The target is ClpS, the adapter protein of the ATP-dependent Clp protease, from Hyellaceae. Its site consists of helical stretches joined by a short, glycine-containing loop, and the binder is an antibody Fv.

Target sequence: MGTSVIDKSSTSTVSKHAPRYKVLLHNDDVNPMEYVVQVLMQTIGGMTPPQAVNIMMETHNSGVGLVITCALEHAEFYAETLCNSGLTSTIEADD

Starting design: VH: EVQLVQSGAEVKKPGASVKVSCKASGYTADDPYSYWVRQAPGQGLEWIGEIIPIIGLINFNEKFKSRATLTVDTSTSTAYLELSSLRSEDTAVYYCAREDDTQYWGQGTLVTVSS VL: DIQMTQSPSSLSASVGDRVTITCKASQNIGNNLAWFQQKPGKAPKGLIRSASTLESGVPSRFSGSGSGTDFTLTISSLQPEDFATYYCQQYTLFLSTFGQGTKVEIK

This is the structural model for those sequences.
Amino acid sequence: MGTSVIDKSSTSTVSKHAPRYKVLLHNDDVNPMEYVVQVLMQTIGGMTPPQAVNIMMETHNSGVGLVITCALEHAEFYAETLCNSGLTSTIEADD
Amino acid sequence: EVQLVQSGAEVKKPGASVKVSCKASGYTADDPYSYWVRQAPGQGLEWIGEIIPIIGLINFNEKFKSRATLTVDTSTSTAYLELSSLRSEDTAVYYCAREDDTQYWGQGTLVTVSS
Amino acid sequence: DIQMTQSPSSLSASVGDRVTITCKASQNIGNNLAWFQQKPGKAPKGLIRSASTLESGVPSRFSGSGSGTDFTLTISSLQPEDFATYYCQQYTLFLSTFGQGTKVEIK
């Protein structure tokens, strides 16, 4: 997966439907589970504790967890905010 | 169908402790997030605290922090609230709640604290 | 501690009326707001989470709106089974609190 972001400067077209993007969280061994849950709830409005725990556990168990699928601008904001909080997050297109 | 079944009503004297149980029965979700709420007679809802055992998280309303204990026995799918140093103001119905994709509530346990 | 203040404390309305209940938080809680219904002698029942997301099985006459500090629960056409007390709850990290409740009486 890596930390790649879609290079908007190299694309020549905008989709006729606003494309959706997955916001992904990647496992790390540095941050305590409680902190990961806390940051997810702070970043994604309305997220409940069990929703955040499920994402954290998916990330821990599978190496990557799906945080949310949304429009590009929101996905970029969420991934940047998660990264600014010390977590590892990327986005990818949701075909 | 998932049900949360709580232990029966209790009558206690001031200064005593009470331990209320809350057992999940039927099909249960894997996520053991649970929290506790109480309601004094004729009053509103008061959040007591929450427990998420898998991440080691336990949080309390500051009002209860010194007197309340939350535990979960995962082998029996049973959550417990213990409240010590009871006062008459602790007379209330105590509810457990569990949440995953759906919210589940226990039937409530009346705890009466009287001399 | 985040305080939640509901208005009104009680109201009386007729079947078919639009009912509006408000909830104000003492500080910004984003949309971390839930609404509950409680009938006498019963456990509370979740109606709305995330300020505006209807819980499964909740009739579409219920809706929630607002963000930040000011939130509203609306019942578009009051039904006899909607006689109950309604509570808002904030669930911002680590400390949840309920509003004091709004009793809805059907005339």

Numbering runs sequentially along each chain; binder residues carry VH or VL, and unprefixed residues are the target's. Initially, VH covers a largely hydrophobic surface of M33, P49, P50, V53, M56 and M57, while VL meets Q38, M41 and Q42 and hydrogen-bonds to the loop backbone at G46. All structures and effects here are computed predictions, with no binding measured.

## Mutant 1

VH E99->L / VL G30->I replaces a glutamate lying against P50 and a glycine with no steady partner. Predicted binding hardly changes, so the start remains the working design. The leucine meets T48 and the isoleucine Q42, but VL S50 and VL Y91 lose packing against the loop, perhaps cancelling any gain.

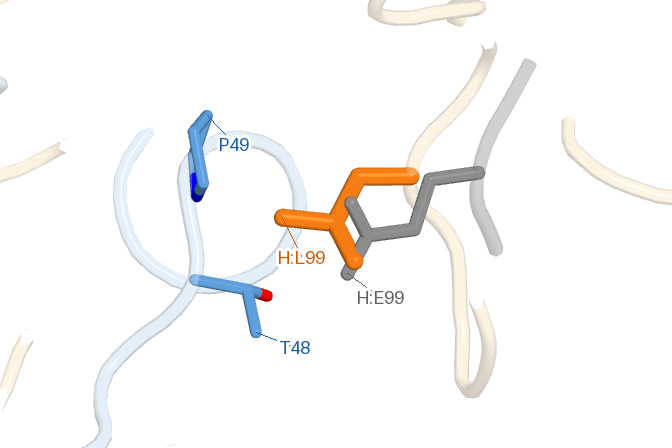
VH E99->L near T48 and P49, overlaid on the new pose, with the old side chain gray, the new orange and target residues blue. Only one of the repeated predictions is pictured each time, with dashes for its possible hydrogen bonds; the text follows the consensus of the predictions, so the two can differ.

## Mutant 2

VH L57->V / VL L93->G trims one leucine touching E34 and another spanning Q38, M41 and Q42. The modelled interaction holds level, and neither edit is kept. Valine still reaches E34, while glycine only grazes M41 and P49, suggesting that VL L93 is dispensable here.

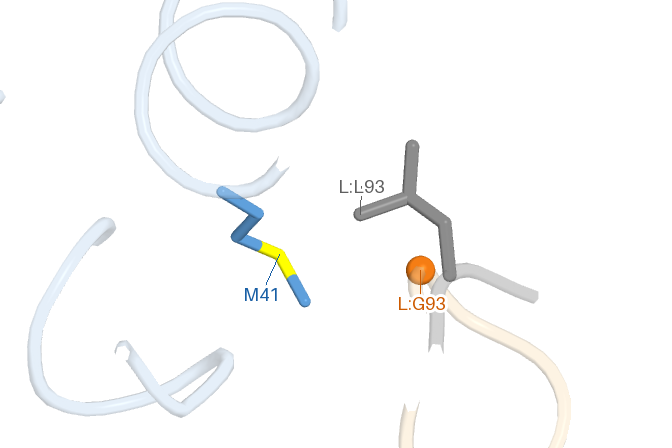
VL L93->G beside M41, overlaid on the new pose.

## Mutant 3

VH I54->V / VL N31->L changes an isoleucine against M57 and an asparagine brushing G45 and G46. The modelled interaction gets stronger, and this becomes the working design. Valine retains M57 and leucine settles against G45. A glycine leaves backbone exposed for a nonpolar side chain to cover, which may help, though either edit could be responsible.

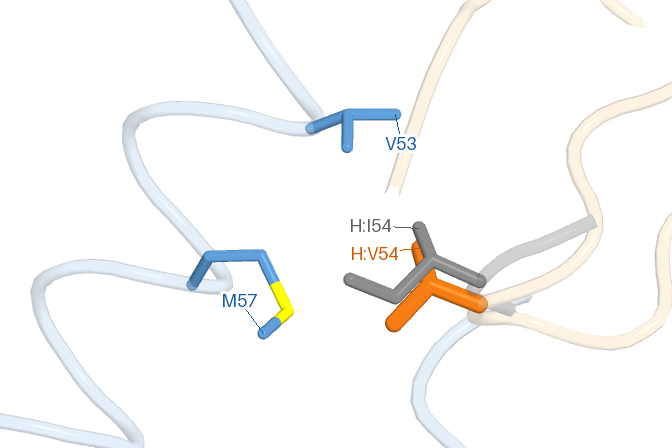
VH I54->V with V53 and M57.

## Mutant 4

VH I52->P / VL L93->I alters the residues resting on V53 and Q38, respectively. The pair is predicted to weaken binding greatly and is dropped. The Fv can no longer be placed reliably; proline may distort CDR-H2 by restricting its backbone.

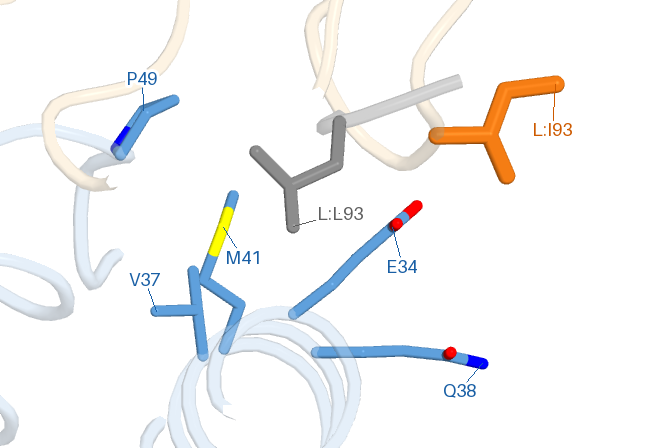
VL L93->I among V37, Q38 and M41, superimposed on the earlier pose.

## Mutant 5

In VH I55->F / VL Y91->G, the outgoing isoleucine touches M33 and E34, while the tyrosine hydrogen-bonds to G46 and covers T48. Predicted binding is about the same, and the working design stands. The pose shifts: phenylalanine reaches M33, V37 and M56, glycine holds nothing steadily, and VL L31 gains a backbone hydrogen bond with Q42. These gains may offset the lost loop contacts.

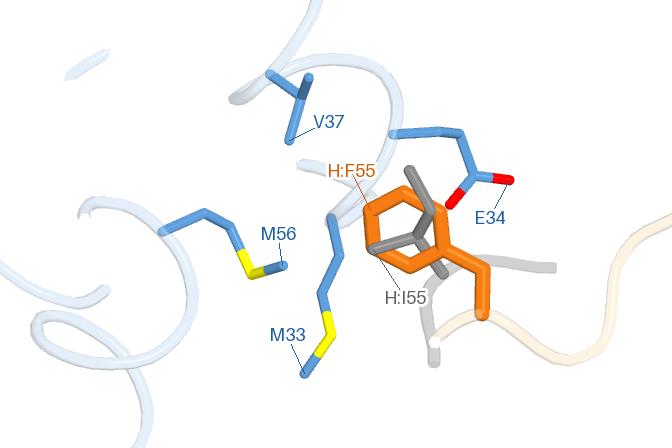
VH I55->F with M33, E34, V37 and M56.

## Mutant 6

VH I55->K / VL Y91->F edits the same M33 contact and G46 hydrogen bond. This time the modelled interaction gets much weaker, and both edits are discarded. No dependable pose emerges. Since losing the tyrosine is tolerated in mutant 5, a charge beside the methionines is the likelier problem, although the missing hydroxyl may contribute.

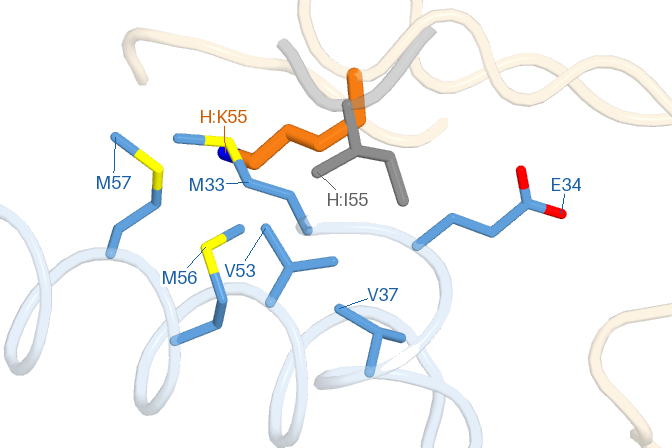
VH I55->K near M33, V37 and M56, placed on the earlier pose.

## Mutant 7

VH V54->W / VH I55->W enlarges neighbours that touch M57, and M33 and E34, respectively. Predicted binding weakens sharply, so neither stays. The placement is uncertain, but adjacent indole rings may simply be too bulky for this patch.

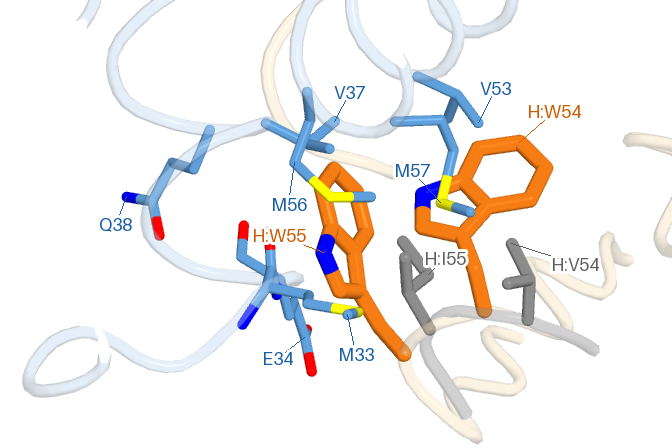
VH V54->W / VH I55->W near M33, M56 and M57, on the earlier pose.

## Mutant 8

VH Y33->S / VL S50->K removes a ring lying across P49 and P50 and a serine hydrogen-bonded to G46. The modelled interaction becomes far weaker, and the pair is set aside. With no trustworthy pose, lost aromatic packing against proline and crowding by lysine are both plausible causes.

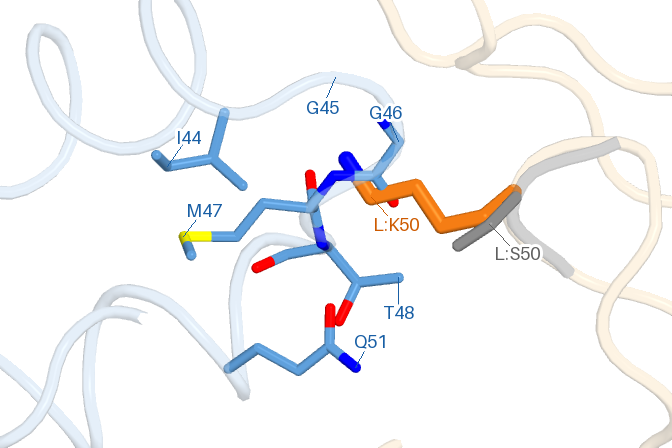
VL S50->K beside G45, G46 and T48, on the earlier pose.

## Mutant 9

VH L57->A / VL S50->T shortens the leucine on E34 and adds a methyl to the serine at G46. These edits are predicted to weaken binding severely and are not retained. The binding geometry becomes unreliable. Alanine may be too short where valine sufficed, or threonine's branch may fit poorly against the loop.

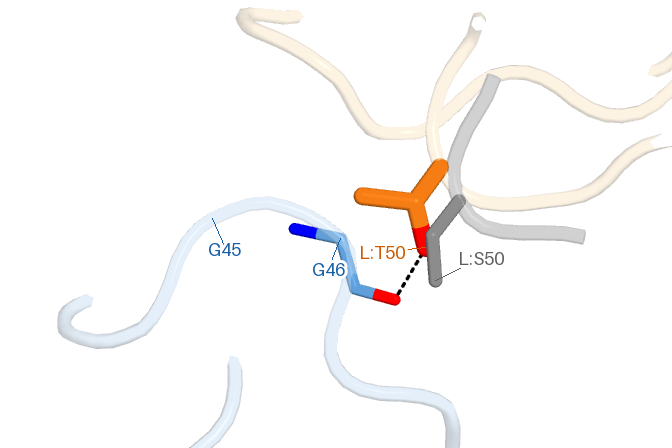
VL S50->T with G45 and G46.

## Mutant 10

VH D31->F / VL F94->E replaces an aspartate grazing M57 and a phenylalanine against Q38. The modelled interaction gets much stronger, and both join the working design. The new phenylalanine has no steady partner and the glutamate only brushes Q38, so their contacts do not explain the gain. VH P32 now meets P50, hinting that CDR-H1 seats better.

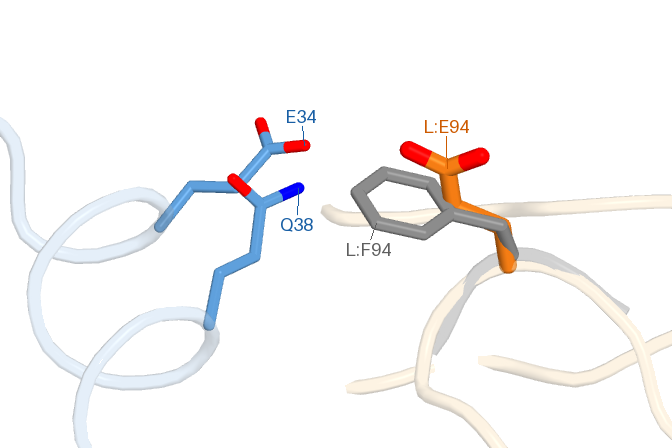
VL F94->E near E34 and Q38.

## Mutant 11

VL R49->D / VL Y91->L changes a framework arginine skimming T48 and Q51, and the tyrosine bonded to G46. Much weaker predicted binding rules the pair out. Aspartate makes no lasting contact, and leucine meets P49 instead of the loop. The lost hydrogen bond or the charge reversal could be responsible.

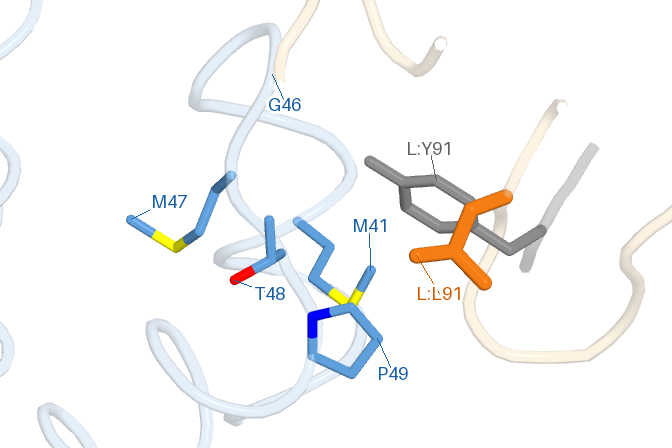
VL Y91->L with G46, T48 and P49.

## Mutant 12

VL Y91->R / VL E94->Q exchanges that tyrosine on G46 and T48 and neutralizes the glutamate near Q38. The modelled interaction weakens greatly, leaving the working design unchanged. Glutamine brushes Q38 as before, but arginine finds no steady partner, which points tentatively to the lost loop contacts.

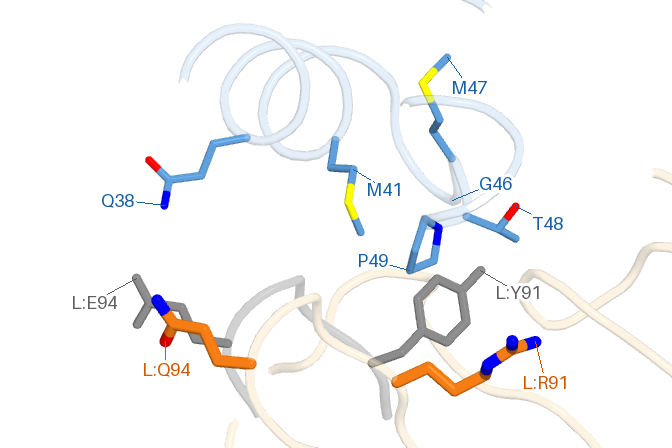
VL Y91->R / VL E94->Q near Q38, G46 and T48.

## Mutant 13

VL G30->I / VL T92->G replaces a glycine without steady contacts and a threonine just reaching M41. The pair is predicted to strengthen binding and is carried forward. Isoleucine covers Q42 and G45, VL N32 gains a hydrogen bond to the M41 backbone, and VH P32 reaches N54, although VL E94 nears the like-charged E34. The same isoleucine brings no net gain in mutant 1, so context probably matters.

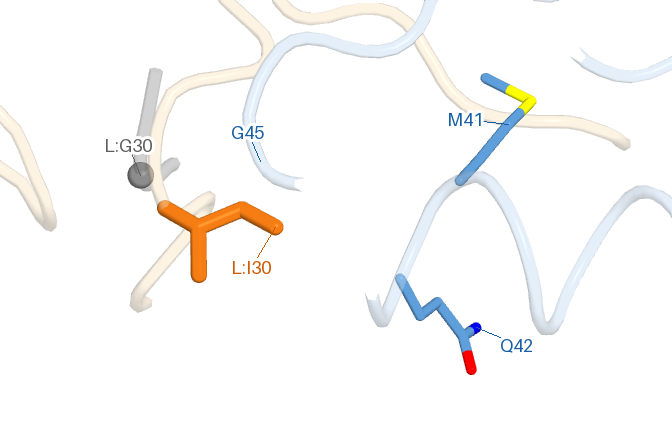
VL G30->I with M41, Q42 and G45.

## Mutant 14

VL L31->H / VL Y91->W alters the leucine on G45 and the tyrosine now spanning G46, T48 and P49. Predicted binding is far weaker, and neither edit survives. No convincing pose remains. Tryptophan is bulkier and lacks the hydroxyl, while polar histidine may cover G45 less well.

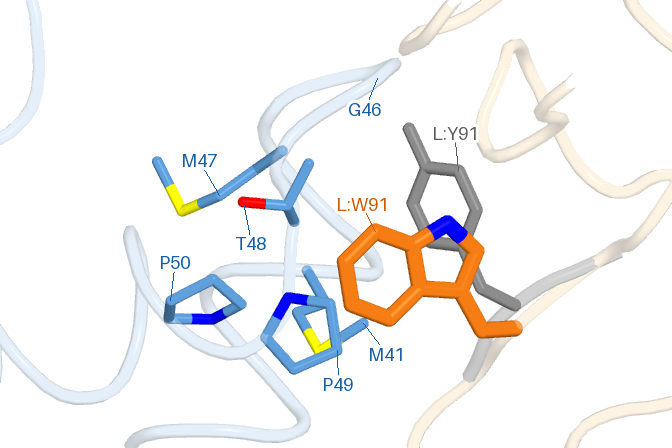
VL Y91->W near G46, T48 and P49, on the earlier pose.

## Mutant 15

VH P32->S / VH I52->K replaces a proline touching P50, V53 and N54 and an isoleucine sharing V53. The modelled interaction gets much weaker, so both are dropped. The Fv has no reliable placement, possibly because polar and charged groups make poor partners for V53.

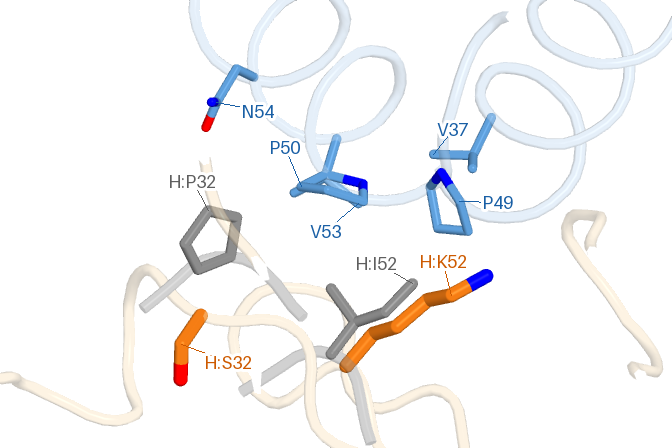
VH P32->S / VH I52->K near P50, V53 and N54, on the earlier pose.

## Mutant 16

VH P32->Q / VL E94->F changes that same proline and reverts the glutamate, which now hydrogen-bonds to Q38 near E34. This is predicted to weaken binding and is not kept. Glutamine hydrogen-bonds to N54 but gives up P50 and V53, while phenylalanine rests against Q38. Lost proline packing or the lost Q38 bond may outweigh any relief of repulsion.

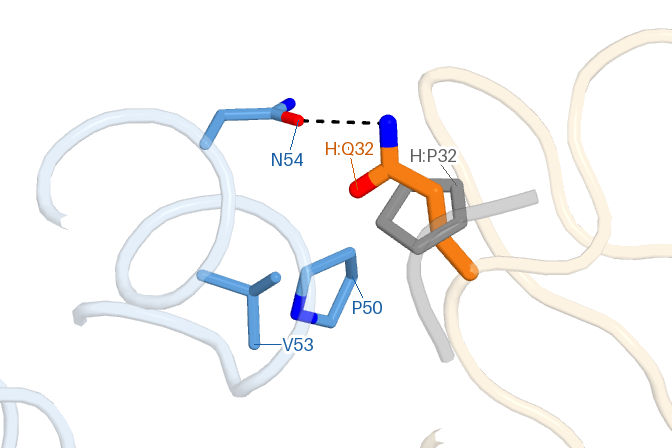
VH P32->Q with P50, V53 and N54.

## Mutant 17

VL S50->R / VL L93->M replaces the serine bonded to G46 and a leucine against E34, V37 and Q38. The modelled interaction weakens markedly, and the working design stands. Arginine bonds to the G45 backbone and methionine reaches M41, but VH P32 loses P50, V53 and N54. Accommodating the longer side chains may pull CDR-H1 away.

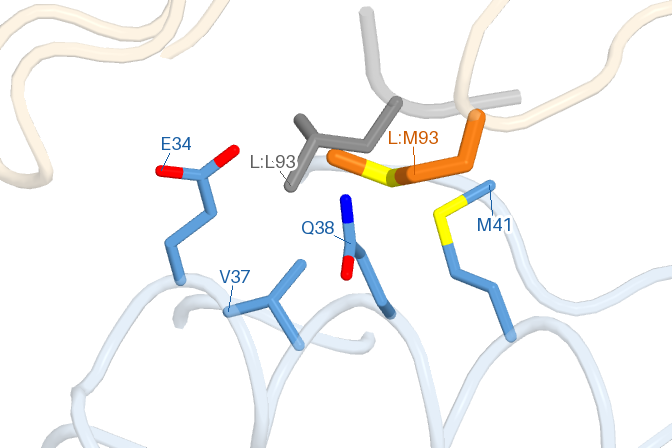
VL L93->M with E34, V37, Q38 and M41.

## The resulting design

The best design is mutant 13, predicted to bind far more strongly than the start, with a confidently modelled interface. It carries VH D31->F / VH I54->V / VL G30->I / VL N31->L / VL T92->G / VL F94->E.

Final design: VH: EVQLVQSGAEVKKPGASVKVSCKASGYTADFPYSYWVRQAPGQGLEWIGEIIPVIGLINFNEKFKSRATLTVDTSTSTAYLELSSLRSEDTAVYYCAREDDTQYWGQGTLVTVSS VL: DIQMTQSPSSLSASVGDRVTITCKASQNIILNLAWFQQKPGKAPKGLIRSASTLESGVPSRFSGSGSGTDFTLTISSLQPEDFATYYCQQYGLELSTFGQGTKVEIK

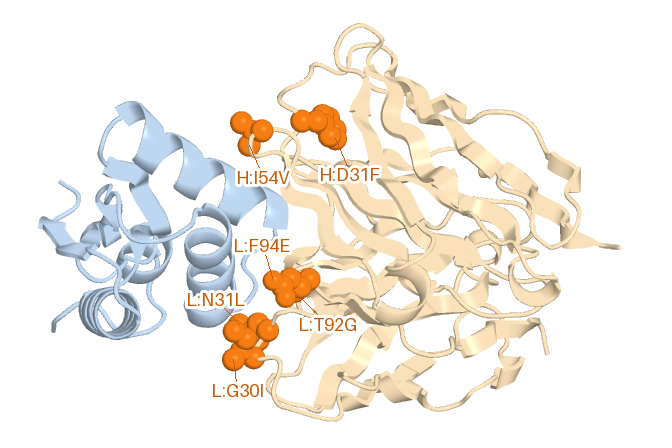
The final complex, with the target pale blue, the binder pale orange and side chains changed from the start as orange spheres.

On the helical surface, the predictions favor nonpolar cover: VH P32 and VH Y33 against the target's prolines, and modest aliphatic side chains at VH 52, 54 and 55 against V53 and the methionines. At the loop, they favor backbone hydrogen bonds from VL N32, a small VL S50 and VL Y91, flanked by hydrophobic VL I30 and VL L31. VH F31, VL G92 and VL E94 also belong to favored pairs, though their individual contributions are unresolved.

The predictions argue against lysine at VH 52 or 55, paired tryptophans at VH 54 and 55, polar replacements for VH P32, and enlarging VL S50. Replacing VL Y91 is tolerated only in a mutant whose pose shifts. Because every edit comes with a partner, these preferences are inferences, firmest where several mutants agree.